The starting design was a helical minibinder of 78 residues, set against a winged helix DNA-binding domain-containing protein. Its second helix lay along a largely hydrophobic patch of the target, with the first and third helices adding contacts on either side.

Target sequence: MSDPQVPPALDKEIHHPTRLTVAAFLSGCAEAEFSAVRDYCGVSDSVLSKTVTALEKAGYVSVRKGYFGKRPRTWLSLTFTGRRALAAHLAALEQIAGAARRAGAEGAPPEA

Starting binder sequence: SRAEVEAEFLRILEQYHRDPRSIPAASFPLILLYYAIRLPPKIRKKAFRLYRAVVAGDEDEIREALEELIEALRRRQQ

Computed backbone of the complex, before any changes:
């Protein structure tokens, strides 16, 4: 009851704005540090952490933890499953956007 | 290119602003998501504000967020 509906053609685990932004950013990277993803998305550590947890549970994001000196570091990447799921989700969005552009651009010229 | 994506998005937003019924109600929030992830962070946040307003059905917030986003994109088109 508290969650907005997700169209059936779209992936529930990706459709939220922050999740979509995180997945899209990671798709352009082999791997990215948590802080770089946070800064790109413009969210707090807490929000990103929850988003990553959800994507990890969905099997879409992989988390690698390590150290740089004494400082813990976290790296994020899309899994193979995540990359395929994102590609399908973006293709569906692109189809919807394309259809709206055609409808909004009016019909064909009179000759058509 | 980024300029072409922004120009496309601006045309769609102006179309919606003139006549919201010209774009299917179920499609418009998805169109917003499609374009938002391709925008710089500052503009992306404005698109997400509009997205949330549309999903909530908050007509006053929709109007305000839409006008702010259109203005921001127009400035970038210079």
């Amino acid at each position: 009851m508290s969650d907005p509906q997700v169209p059936p053609a779209l992936d529930k685990e990706i459709h939220h704005p922050t999740r979509l932004t995180v997945a899209a950013f990671l798709s352009g990277c082999a791997e990215a540090e948590f802080s770089a993803v946070r800064d790109y998305c413009g969210v707090s550590d807490s929000v990103l952490s929850k988003t990553v947890t959800a994507l990890e549970k969905a099997g879409y994001v992989s988390v690698r933890k390590g150290y740089f000196g004494k400082r813990p570091r976290t790296w994020l990447s899309l899994t193979f499953t995540g990359r395929r799921a994102l590609a399908a989700h973006l293709a569906a969005l692109e189809q919807i956007a394309g259809a709206a552009r055609r409808a909004g651009a009016e019909g064909a010229p009179p000759e058509a | 290119s980024r300029a072409e994506v922004e120009a496309e998005f601006l045309r769609i937003l102006e179309q919606y602003h003139r006549d919201p019924r010209s774009i299917p109600a179920a499609s418009f929030p998805l169109i917003l998501l499609y374009y938002a992830i391709r925008l710089p962070p500052k503009i992306r946040k404005k698109a997400f504000r509009l997205y949330r307003a549309v999903v909530a059905g908050d007509e006053d917030e929709i109007r305000e967020a839409l006008e702010e986003l259109i203005e921001a994109l127009r400035r970038r088109q210079q």

Every structure and every effect on binding described here was inferred by computation, and none was observed in an experiment.

On the binder's second helix, Leu30 nestled among target Pro7, Leu10, Leu93 and Ile96, and Tyr34 lay against target Leu93, Glu94 and Ala97. Around them, binder Ile31 met target Ala97 and Ala100, Leu33 met target Pro17 and Leu20, and Ile37 also touched that leucine. From the first helix, Glu8 formed a salt bridge with target Arg101. From the third, Arg44 hydrogen-bonded to target Tyr40, while Phe48 and Tyr51 rested on target Pro17.

Each candidate was made from the best design so far, called the parent, and compared with it. All mutations were in the binder.

The first candidate, p.Gln15Arg, outperformed the starting design in silico. Gln15, on the first helix, had only grazed target Gly104, whereas the arginine donated a hydrogen bond to the backbone of target Ala100. Its longer side chain probably brought a donor within reach of a carbonyl that glutamine had missed. Arg15 was carried forward.

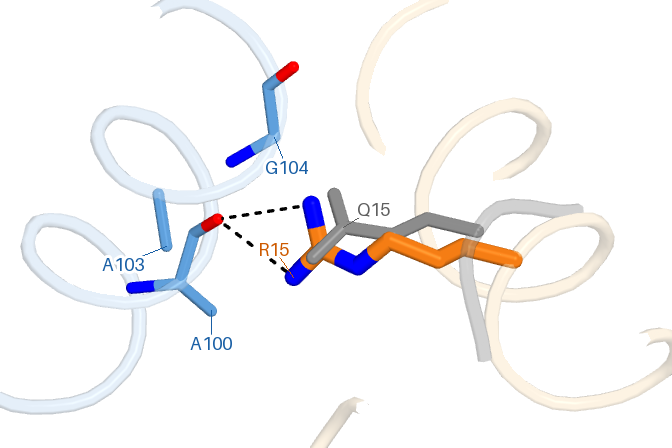
The p.Gln15Arg site with target Ala100, Ala103 and Gly104, showing the old side chain in gray, the new one in orange and target residues in blue. The close-ups each come from a single predicted structure, whose polar contacts are dashed; a bond that most other predictions lack is treated as absent in the text.

Combining p.Glu8Ala with p.Arg44Glu was predicted to be strongly deleterious. In the parent, Glu8 paired with target Arg101, and Arg44 lay against target Thr21 and Tyr40, hydrogen-bonding to both the backbone and the side chain of the tyrosine. The candidate could not be placed reliably on the target, so its contacts were unknown. Alanine cannot form a salt bridge and glutamate cannot replace arginine as a donor, so either mutation might have done the damage. Neither was kept.

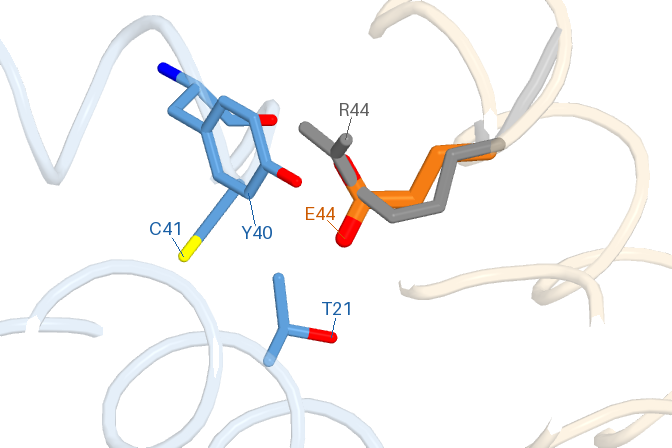
The p.Arg44Glu site with target Thr21, Tyr40 and Cys41, the candidate overlaid on the parent's pose.

With p.Tyr51Trp, on the third helix, the design ranked lower than its parent. Both aromatic rings rested on target Pro17, so that contact did not explain the difference. The bulkier indole may have fitted less comfortably, or the tyrosine hydroxyl may have been useful near target His15. Tyr51 stayed.

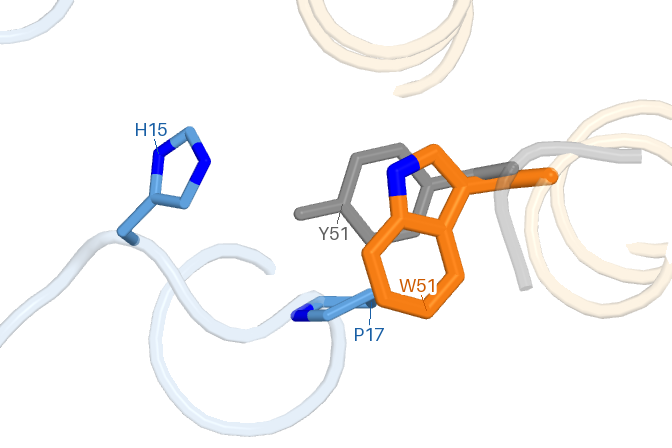
The p.Tyr51Trp mutation beside target His15 and Pro17.

The mutation p.Ile37Leu made the design far less likely to bind, by the model. In the parent, this second-helix isoleucine fitted against target Leu20, Ala24 and Leu90; with leucine, no trustworthy arrangement of the complex emerged. The two residues are isomers of similar hydrophobicity, but isoleucine branches one carbon closer to the backbone. The result suggested that this site was sensitive to shape, and that a conservative substitution could be costly within an interface. Ile37 was retained.

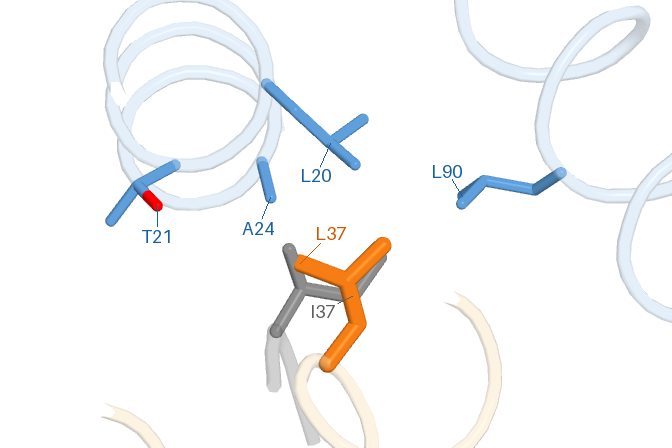
The p.Ile37Leu mutation among target Leu20, Thr21, Ala24 and Leu90.

Next, p.Arg44Met was predicted to destabilize the complex and was set aside. Methionine still touched target Thr21 but gave up the packing and hydrogen bonds that arginine had made with target Tyr40. Elsewhere, binder Ile31 lost its contact with target Ile96. Methionine mimics the long nonpolar stem of arginine without its charged tip, so the guanidinium group appeared to be what this position needed.

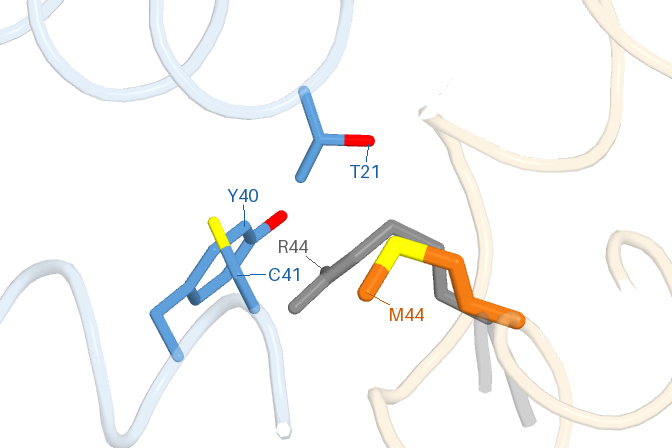
A view of p.Arg44Met with target Thr21, Tyr40 and Cys41.

The candidate carrying p.Pro41Lys ranked higher and became the parent. Pro41, near the start of the third helix, had leaned on target Tyr40; lysine instead hydrogen-bonded to the backbone of target Asp39. Binder Lys45 also gained a hydrogen bond to the backbone of target Gly42, and binder Arg15 settled against target Gly104. A flexible, positively charged side chain plausibly suited the carbonyls exposed where this target helix ended, although removing the rigid proline could also have helped.

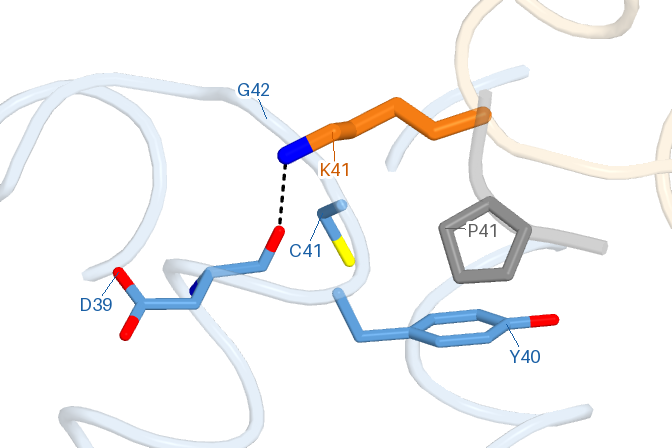
The p.Pro41Lys site with target Asp39, Tyr40, Cys41 and Gly42.

Together, p.Leu30Ile and p.Lys45Arg underperformed in silico, and both were dropped. Ile30 reached the same target residues as leucine had: Pro7, Leu10, Leu93 and Ile96. Arg45 merely brushed target Gly42, where lysine had made a hydrogen bond. Binder Ile12 gained a contact with target Arg101, but binder Tyr51 lost a hydrogen bond to target His15. Altered branching at position 30 might have shifted the fit, though the effects of the two mutations could not be separated.

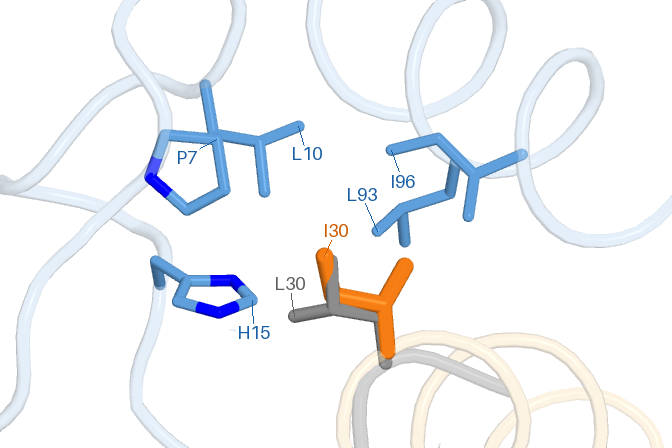
The p.Leu30Ile mutation among target Pro7, Leu10, His15, Leu93 and Ile96.

The pair p.Arg11Ala and p.Ser27Asp was predicted to be highly beneficial. Position 11, on the first helix, made no lasting contact with the target as either arginine or alanine. On the second helix, Ser27 had scarcely reached target Ile96, whereas aspartate packed against it. That modest contact hardly explained so large a gain. Both mutations made the binder less positive, and aspartate is often favorable near the start of a helix, so charge or local structure may have contributed. Both passed into the new parent.

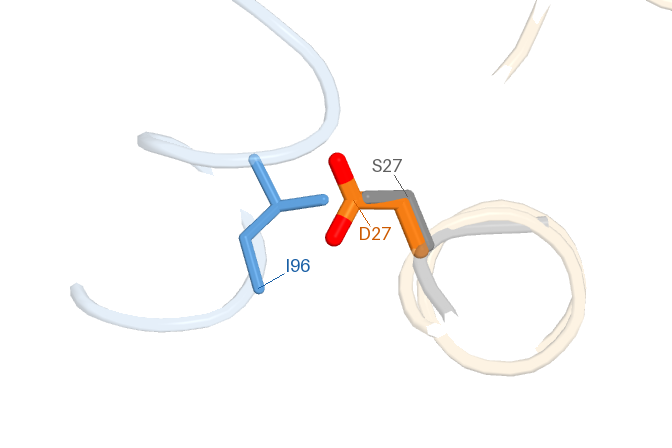
The p.Ser27Asp mutation next to target Ile96.

On the fourth helix, p.Ile62Ala was predicted to be neutral. Neither side chain engaged the target steadily, which probably explained why trimming this one mattered so little. Binder Arg15 regained a contact with target Gly104 that had lapsed in the parent, without evident benefit. The parent was unchanged.

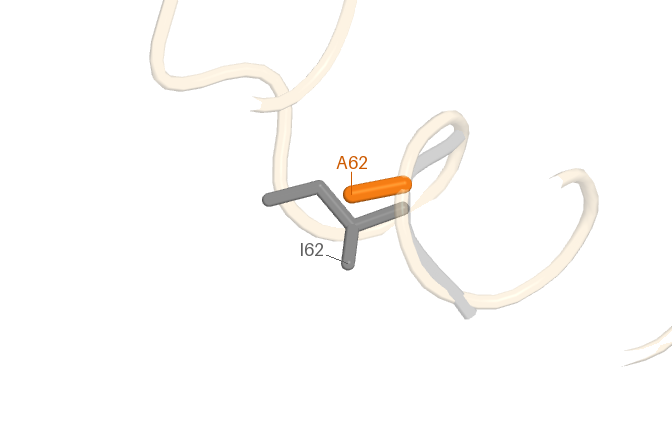
The p.Ile62Ala site, with no target residue near enough to be drawn.

A candidate with p.Ala26Glu and p.Lys45Asn was less likely to bind, by the model, and was not kept. Position 26, on the second helix, had no stable target contact before or after. Lys45 had both packed against target Gly42 and bonded to its backbone, while the shorter asparagine only skimmed target Cys41. The lost bond was the visible change, but that did not make it the cause: placing a glutamate directly beside binder Asp27 could also have been unfavorable.

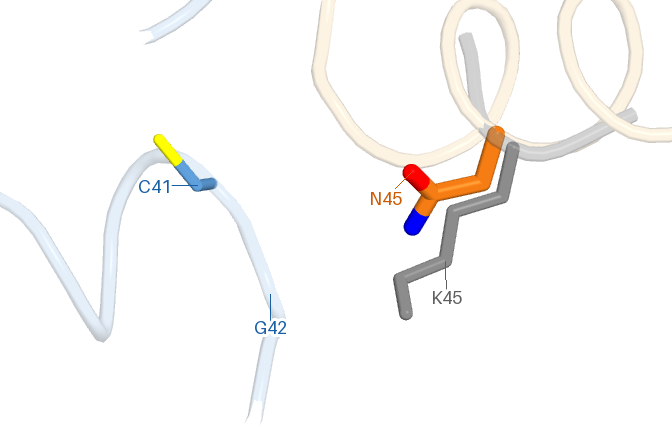
A view of p.Lys45Asn with target Cys41 and Gly42.

Introducing p.Glu71Ala left the ranking about where it was. This fourth-helix position had no persistent contact with the target as either residue, and its charge seemed to matter little. Binder Arg15 again picked up target Gly104 to no apparent advantage, and Glu71 remained.

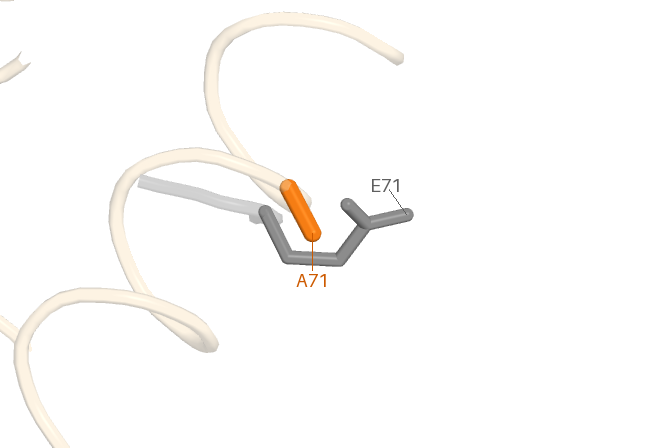
The p.Glu71Ala site, which had no target residue close enough to show.

The mutation p.Asp27Thr was predicted to destabilize the complex severely. Threonine still lay against target Ile96, as aspartate had, but binder Leu30 lost its contact with target Leu93, and binder Lys45 no longer packed against target Gly42. Replacing a charged side chain with a neutral, beta-branched one may have disturbed the second helix and the seating of the whole binder. Asp27 stayed, now with evidence that its identity mattered in its own right.

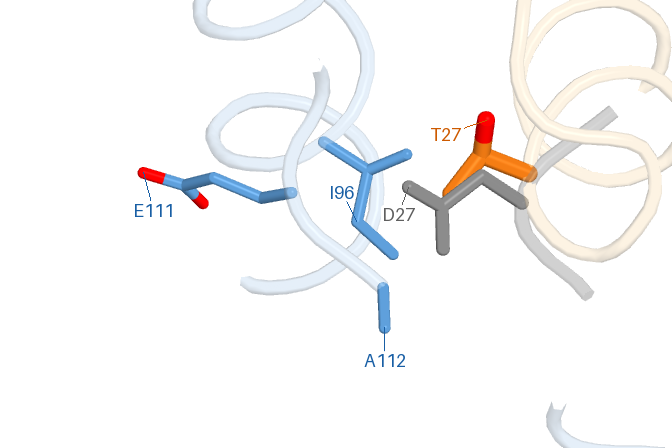
The p.Asp27Thr site with target Ile96, Glu111 and Ala112.

The p.Leu33Ala candidate ranked lower and was discarded. In this parent, Leu33 on the second helix packed against target His15 and Pro17, whereas alanine made only glancing contact with target Leu20. The hydrogen bond from binder Tyr51 to target His15 also disappeared. A methyl group was probably too small to fill the space and support the neighboring interaction.

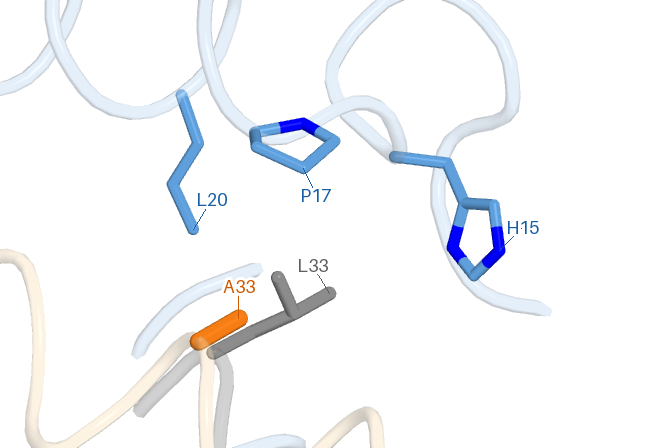
The p.Leu33Ala mutation beside target His15, Pro17 and Leu20.

With p.Asp27Gln, the design underperformed its parent in silico. Glutamine preserved the contact with target Ile96, and binder Arg15 added one with target Gly104, so the contacts offered no explanation. Serine, threonine and glutamine are all polar but uncharged, which pointed to the negative charge or particular geometry of aspartate as its useful feature. Asp27 was kept.

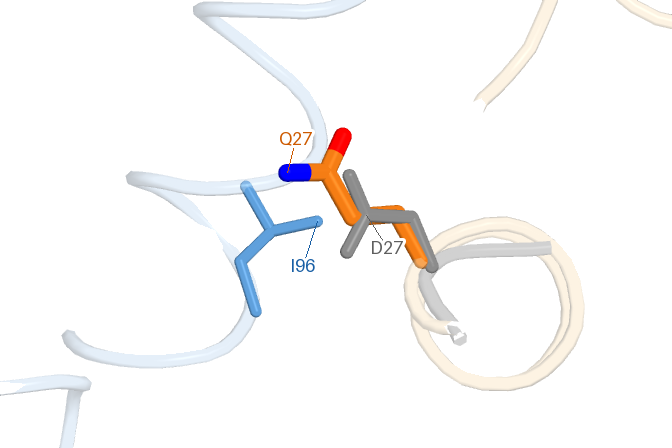
A view of p.Asp27Gln with target Ile96.

The mutation p.Leu33Asn was predicted to be deleterious. Asparagine packed against target Leu20 in place of leucine's partners, His15 and Pro17, and binder Lys45 lost its packing with target Gly42. Asparagine has roughly the shape of leucine but is polar. Taken with the alanine result, this implied that the site favored both bulk and hydrophobicity, and Leu33 remained.

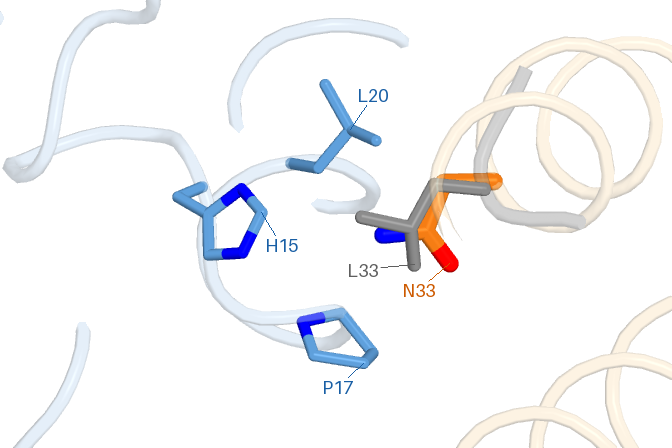
The p.Leu33Asn site with target His15, Pro17 and Leu20.

The p.Lys45Ile candidate ranked about level with the parent and did not replace it. Isoleucine held no steady contact with the target, giving up both the packing and the backbone hydrogen bond at target Gly42. Those contacts therefore seemed dispensable. Their loss alone was unlikely to explain the earlier double mutants involving this position, where the partner mutation or the particular replacement may have been responsible.

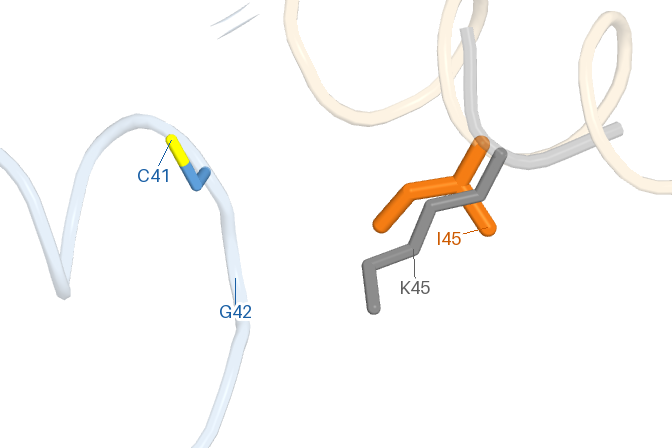
The p.Lys45Ile mutation with target Cys41 and Gly42.

The best design overall carried p.Arg11Ala, p.Gln15Arg, p.Ser27Asp and p.Pro41Lys. It ranked far higher than the starting design, and its interface was predicted with confidence.

Final binder sequence: SRAEVEAEFLAILERYHRDPRSIPAADFPLILLYYAIRLPKKIRKKAFRLYRAVVAGDEDEIREALEELIEALRRRQQ

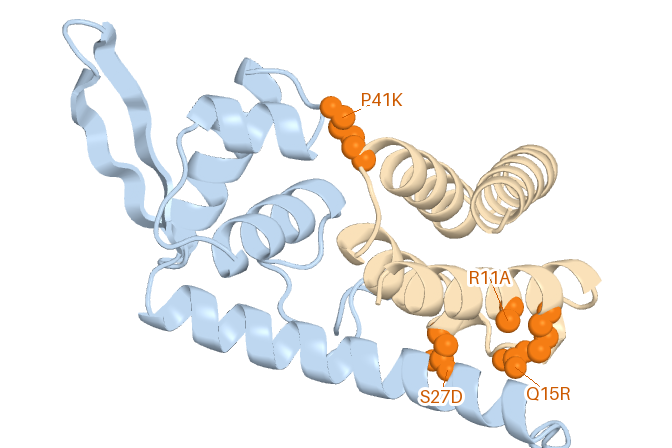
The whole final complex, with the target in pale blue, the binder in pale orange and the side chains that differed from the start as orange spheres.

Against this target, the predictions favored a closely fitted hydrophobic face on the binder's second helix: Leu30 and Tyr34 around target Leu93, a bulky nonpolar Leu33 at target His15 and Pro17, and beta-branched Ile37 at target Leu20 and Ala24. Beside that face, they preferred aspartate at position 27, next to target Ile96. At the edges they favored long, positively charged donors directed at the target's backbone, with binder Arg15 reaching Ala100, Lys41 reaching Asp39 and Arg44 reaching Tyr40. Tyrosine suited binder position 51, where it rested on target Pro17 and bonded to His15. Binder Glu8 kept its salt bridge to target Arg101, though it was never tested alone.

The changes to avoid, by the model, were leucine at binder position 37, a small or polar residue at 33, loss of arginine at 44, tryptophan at 51, and glutamine or especially threonine at 27. Alanine at 62 or 71 and isoleucine at 45 were tolerated, but brought no predicted gain.